Designing a minibinder against a Bradyrhizobium TfoX/Sxy family protein

A phenylalanine on a loop is the most distinctive residue of this binding site, set among aromatic and aliphatic side chains from nearby strands. The target is a TfoX/Sxy family protein from Bradyrhizobium, and the binder is a 68-residue minibinder.

Target sequence: MDREFLIDLFADFGPVTIRKMFSGYGISADGVNFALSLRAGLFFRADETTIPDFEAEGSKPFQYSTRAKTVVVNSYWELPARLFDDSQELAQWARAALTAAQRAKVKTRPKAKKAAAKKPLAKKRPAKKTARKAGRRSS

Starting binder: SLEFYRGLYYEFFEQYKDRPDGAIVIYMKFSEAIEASGLSPSEKRELYRFMMRELRKAFAGAEALLDN

Backbone model:
Amino acid sequence: MDREFLIDLFADFGPVTIRKMFSGYGISADGVNFALSLRAGLFFRADETTIPDFEAEGSKPFQYSTRAKTVVVNSYWELPARLFDDSQELAQWARAALTAAQRAKVKTRPKAKKAAAKKPLAKKRPAKKTARKAGRRSS
Amino acid sequence: SLEFYRGLYYEFFEQYKDRPDGAIVIYMKFSEAIEASGLSPSEKRELYRFMMRELRKAFAGAEALLDN
């Protein structure tokens, strides 16, 4: 996939930054990479919150072989092929991928040195922004 | 300076080399630093070339990721 195709693909999601990465492209929004266009396909950032959606579509994580082993990259999953023809739903998946990538940035910040005193982080606000039950508006 | 960024690459490498997504994370972190720099385009190209050489050495056999 070339740069022009990728820009068009994300038209309903919004502006993206596309830069050369490995043998393909990295795709960013808000300064955060959320997708990879590689020879093997188009892969979106995923985590435990979003992986079930990919599994339900029969998608697989990106993987590659090194000299000693096969490495499964569980943080990037292949976009379901049907979404190439559904830019509105693709935009929803892209937003979820951006959120997963943002969540991963928080986990990798070097705050681990005070992990022993760390208060619970999740129980308070699981991001239940259901104010617009949203995704059903297919326009 | 280029030497500063080469050192920064090795810091990212040591931090992420053992993760399943290590090559991807290293590339992303280093490319963000390169693009945030005030380096010239030719200096940026040299750093990208340097990074790809190092990643190919460290992740030998990862051709589906690293080769075109």

The binder's second helix lies against target Met21, Phe22, Leu36 and Tyr76, while its C-terminal loop reaches target Phe22, Ser23, Phe62 and Tyr64. All structures and binding effects here are computed, not measured. Each trial edits the parent sequence, meaning the best binder so far, and is compared with it.

1. Tyr27→Phe edits a second-helix residue that touches target Met21 and Phe22 and hydrogen-bonds to the backbone of target Lys20. The edit is predicted to be damaging and is dropped. The variant cannot be placed reliably on the target. Since only a hydroxyl is removed, a polar group on this ring probably matters.

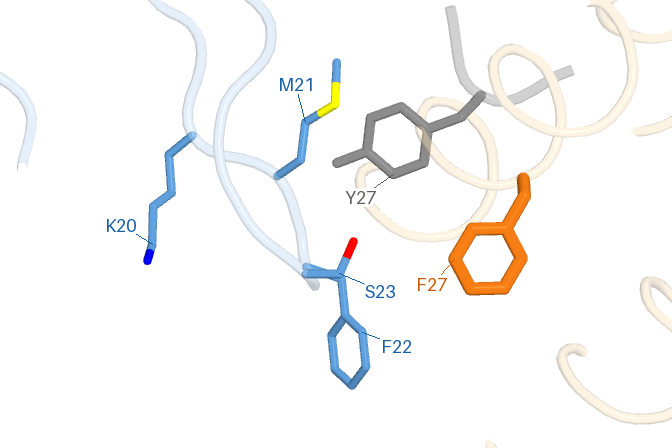
Tyr27→Phe, with the old side chain gray, the new one orange, and target Lys20, Met21, Phe22 and Ser23 blue. Throughout, dashed lines are the polar contacts of just the one model drawn; the text counts only contacts that most of the models share.

2. Ala23→Pro replaces a second-helix residue that only grazes target Phe22. This is predicted to be strongly advantageous, and Pro23 enters the parent sequence. Proline rests against target Tyr64, and binder Ala60 gains contact with target Arg67. The rigid ring plausibly suits an aromatic face while steadying the helix's first turn.

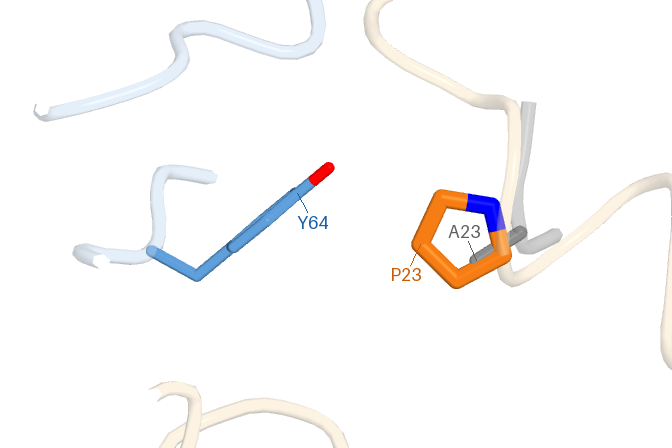
Ala23→Pro beside target Tyr64.

3. Ile24→Gln alters a second-helix side chain lying among target Met21, Phe22, Leu36 and Tyr76. Predicted to be severely damaging, it is discarded. No dependable bound arrangement emerges, likely because an amide is costly to bury among hydrophobic groups.

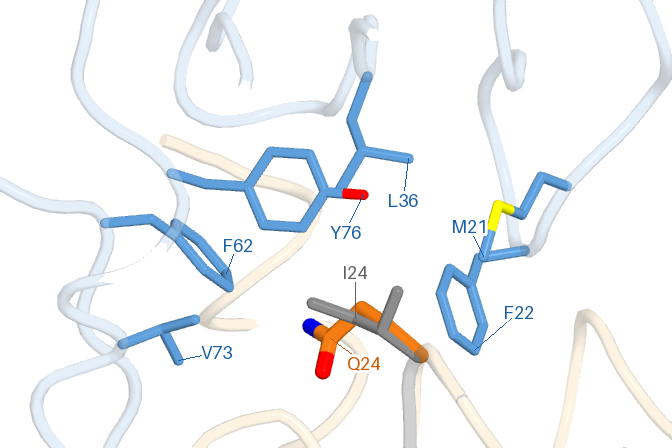
Ile24→Gln overlaid on the parent pose, among target Met21, Phe22, Leu36 and Tyr76.

4. Phe59→Trp enlarges a C-terminal loop residue that brushes target Tyr64 and Thr66. The edit is predicted to be advantageous and is kept. Tryptophan settles against both, and its broader ring apparently outweighs a lost contact between binder Ile24 and target Phe22.

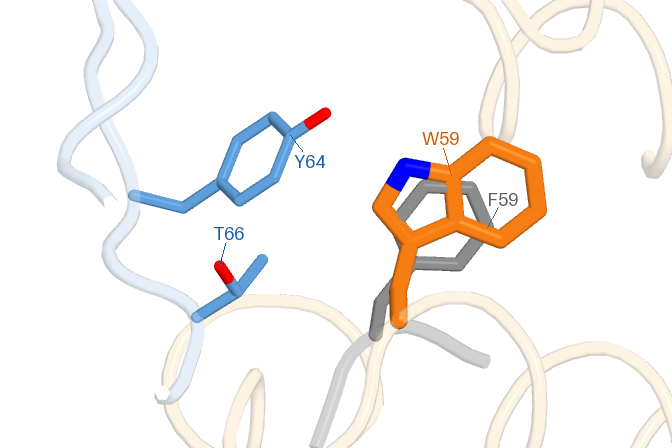
Phe59→Trp with target Tyr64 and Thr66.

5. Tyr27→His comes with Leu66→Phe in the C-terminal loop. Both old residues touch target Phe22, and the tyrosine also meets target Met21. The pair is predicted to be advantageous, and both carry forward. Those contacts persist in a shifted pose, and His27 hydrogen-bonds to the backbone of target Phe22. Binder Pro23 and Ile24 now reach that phenylalanine too, and Ile24 adds target Phe62. A polar ring and extra aromatic surface may each help, but their effects cannot be separated.

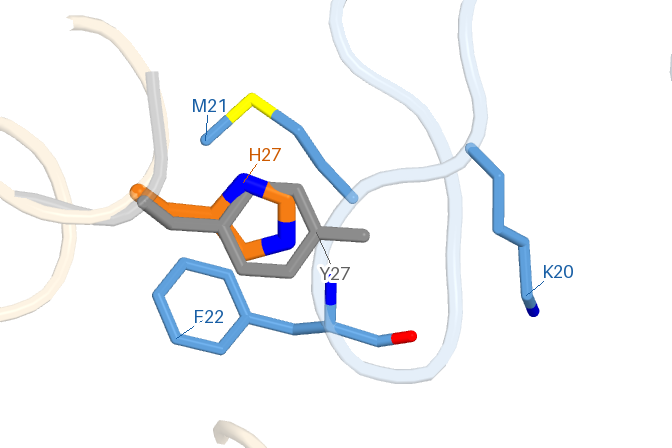
Tyr27→His near target Lys20, Met21 and Phe22.

6. Glu32→Lys is paired with Leu65→Ala. The second-helix glutamate has no lasting target contact, whereas the loop leucine touches target Phe22, Phe62 and Tyr64 and bonds through its backbone to target Ser23. Together they are predicted to be damaging, and neither stays. The pose moves, binder Phe66 takes over the bonds to the serine, and binder positions 23, 24 and 65 all lose target Phe22. Reduced hydrophobic cover is a likely cause, though the charge reversal may contribute.

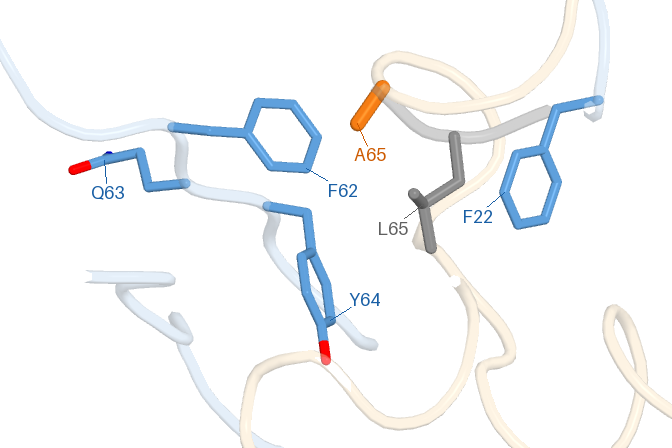
Leu65→Ala with target Phe22, Phe62 and Tyr64.

7. Pro23→Gln and His27→Asn replace two rings that meet target Phe22, the proline also touching target Tyr64 and the histidine target Met21. The combination is predicted to be highly damaging and is set aside. No reliable complex is modelled. Flexible amides may be poor substitutes for rings here, although either edit could be responsible.

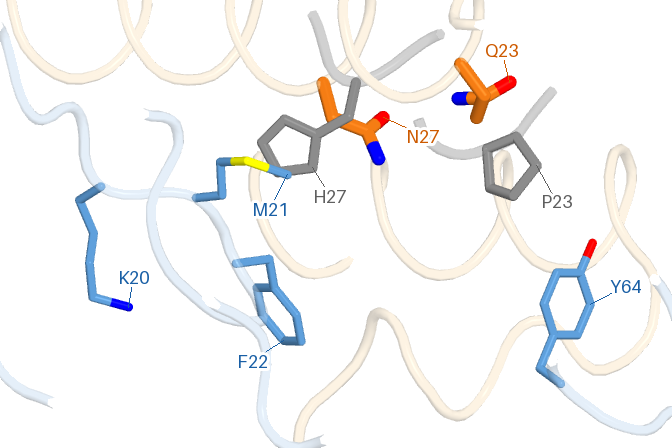
Pro23→Gln and His27→Asn among target Lys20, Met21, Phe22 and Tyr64.

8. Ala62→Thr adds a branch to a loop residue resting on target Tyr64. The parent sequence stands, as the edit is predicted to be strongly damaging. Threonine keeps the contact, but binder Leu65 loses that tyrosine and binder Asp67 loses its backbone bond to target Ser23. Branching may disturb how the loop lies.

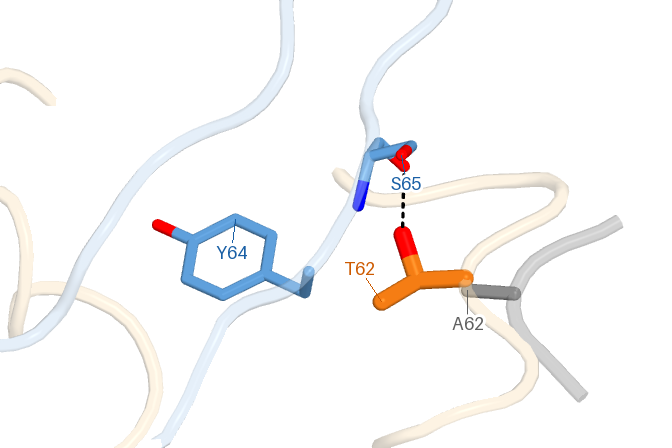
Ala62→Thr beside target Tyr64 and Ser65.

9. Ile24→Ala accompanies Asp67→Tyr. The isoleucine contacts target Phe22, Leu36, Phe62 and Tyr76, and the loop aspartate's backbone bonds to target Ser23. This variant is predicted to be severely damaging and is dropped. It has no trustworthy pose. Alanine probably leaves a hydrophobic hollow unfilled, but the tyrosine's share is unknown.

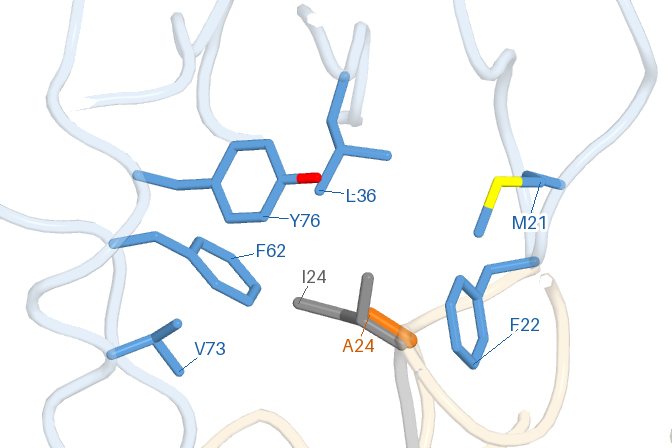
Ile24→Ala overlaid on the parent pose, with target Phe22, Leu36, Phe62 and Tyr76.

10. Pro20→Phe and Glu32→Thr change a loop proline, whose backbone hydrogen-bonds to target Tyr64, and a glutamate without a stable target partner. Predicted to be highly damaging, both are discarded. The binder's placement becomes uncertain. Proline may hold the backbone in shape for that bond, though this trial does not isolate it.

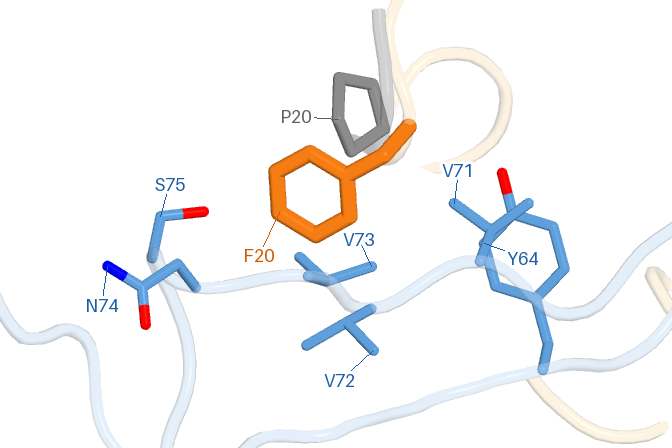
Pro20→Phe overlaid on the parent pose, near target Tyr64, Val73 and Ser75.

11. Ile24→Trp enlarges the side chain facing target Phe22, Leu36, Phe62 and Tyr76. The edit is predicted to be strongly damaging, so isoleucine stays. Tryptophan adds target Met21, Leu38 and Tyr64 but gives up Tyr76, and the pose shifts, parting binder Pro23 and Ala64 from target Tyr64. Its bulk seems to displace its neighbours.

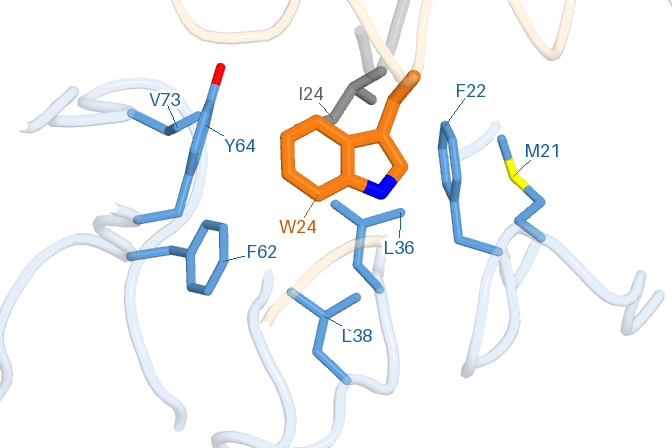
Ile24→Trp among target Met21, Phe22, Leu36, Leu38, Phe62 and Tyr64.

12. Pro23→Ser is combined with Met52→Val in the third helix. Both old residues touch target Phe22, and the proline also meets target Tyr64. The pair is predicted to be severely damaging and is not kept. No convincing complex results, perhaps because both edits withdraw nonpolar surface from the target's aromatic rings.

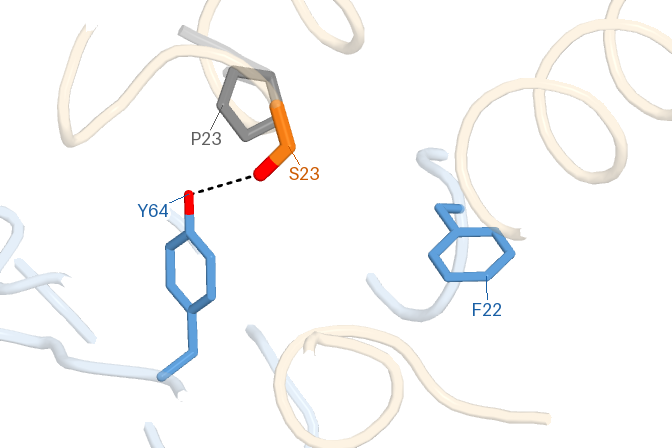
Pro23→Ser with target Phe22 and Tyr64.

13. Ala60→Pro edits a loop residue that shares a backbone-to-backbone hydrogen bond with target Arg67. It is predicted to be tolerated, with essentially no change, and the parent sequence keeps alanine. Proline preserves the bond and leans on the arginine, while binder Ala62 loses target Tyr64, so gain and loss may cancel.

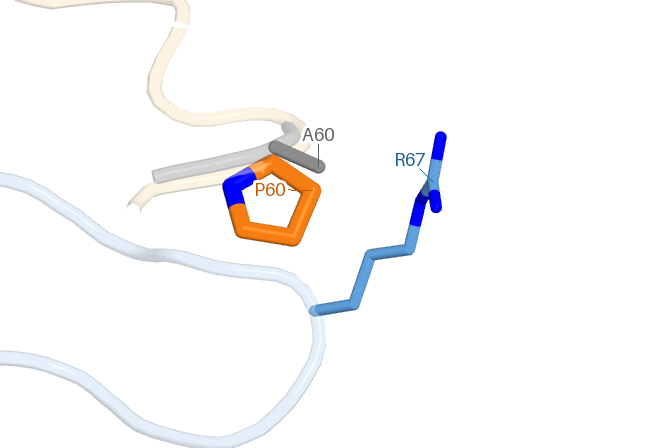
Ala60→Pro beside target Arg67.

14. Met28→Gln is tried with Ala60→Pro. The second-helix methionine touches target Met21 and Asn33, and the alanine bonds to the backbone of target Arg67. The pair is predicted to be advantageous, and both join the parent sequence. Those contacts survive, Gln28 adds a hydrogen bond to target Tyr76, and binder Ile24 gains target Met21. Since Pro60 alone is neutral, the gain probably comes from glutamine, which offers similar reach with a polar tip.

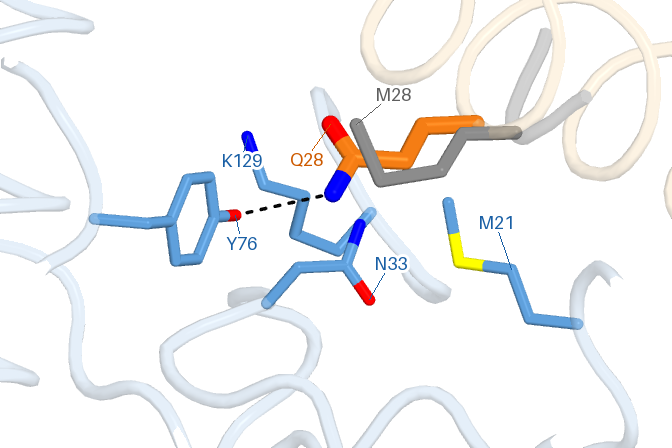
Met28→Gln with target Met21, Asn33 and Tyr76.

15. Gln28→Met and Glu32→Asp replace the amide bonded to target Tyr76 and a glutamate that now skims target Asn33. The result is predicted to be damaging, and neither is retained. Asp32 forms a salt bridge with target Arg19, but the bond to the tyrosine disappears and binder Ile24 loses target Met21. The new charge pair apparently cannot compensate.

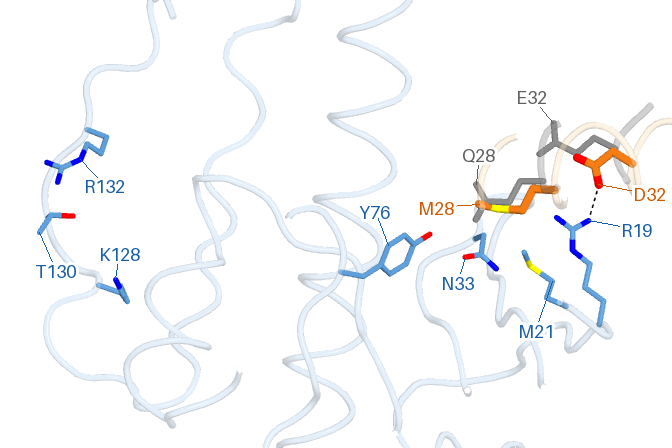
Gln28→Met and Glu32→Asp near target Arg19, Met21, Asn33 and Tyr76.

16. Ala64→Trp enlarges a loop residue lying against target Phe62 and Tyr64. Predicted to be highly damaging, the edit is dropped. Tryptophan adds target Phe22 and Leu38 and bonds through its backbone to target Ser23. However, binder Leu65 and Asp67 each lose a bond to that serine, and binder His27 loses its bond to target Phe22. The added bulk probably disrupts this polar network.

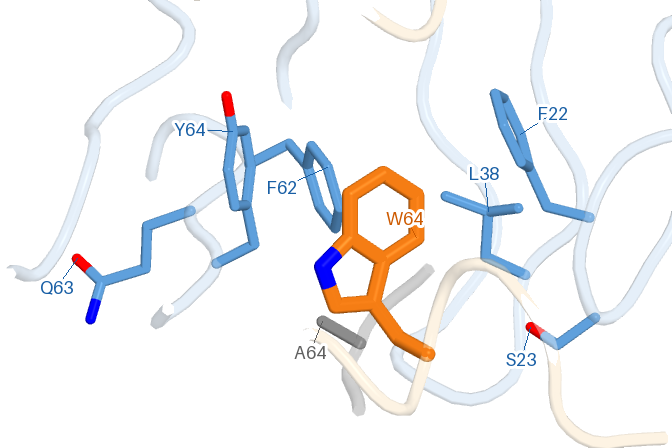
Ala64→Trp among target Phe22, Ser23, Leu38, Phe62 and Tyr64.

17. Ile24→Val comes with Phe66→Tyr. The isoleucine touches target Met21, Phe22, Leu36, Phe62 and Tyr76, and the binder's phenylalanine meets target Phe22. These edits are predicted to be damaging and are not kept. Tyr66 retains its contact, but valine reaches only target Met21 and Leu36, and binder Pro23 loses target Phe22. Valine may be too short, although the added hydroxyl could also matter.

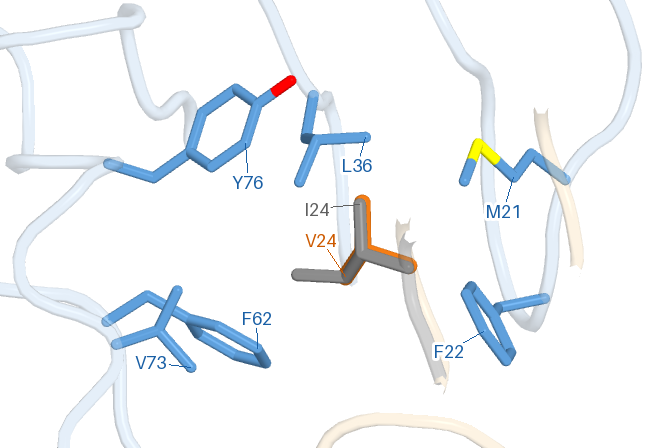
Ile24→Val with target Met21, Phe22, Leu36, Phe62 and Tyr76.

The best design overall is that of trial 14, carrying Ala23→Pro, Tyr27→His, Met28→Gln, Phe59→Trp, Ala60→Pro and Leu66→Phe. Together these are predicted to be strongly advantageous over the start, with a confidently modelled interface.

Final binder: SLEFYRGLYYEFFEQYKDRPDGPIVIHQKFSEAIEASGLSPSEKRELYRFMMRELRKAWPGAEALFDN

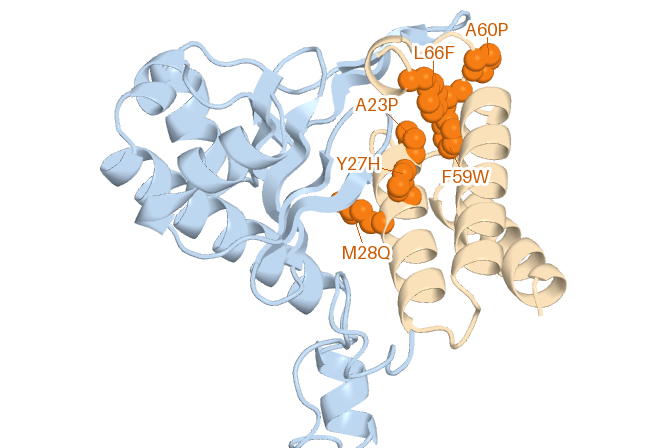
The final complex, with the target pale blue, the binder pale orange and side chains that differ from the start as orange spheres.

The predictions favor a binder that surrounds target Phe22 and Tyr64 with closely fitted nonpolar surface. On the binder's second helix, this means proline at 23 and a medium-sized hydrophobic side chain at 24, where isoleucine fares best. Position 27 suits a ring able to hydrogen-bond to the target backbone, and 28 an amide that reaches target Tyr76. In the binder's C-terminal loop, the predictions favor a broad aromatic at 59, small residues at 62 and 64, and a backbone placed to bond with target Ser23 and Arg67, while 60 accepts alanine or proline. Binder Pro20, Met52, Leu65 and Phe66 appear worth keeping, though they are tested only in paired edits. The changes to avoid are polar, undersized or oversized residues at 24 and added bulk at 62 or 64, where even new contacts come with weaker predicted binding.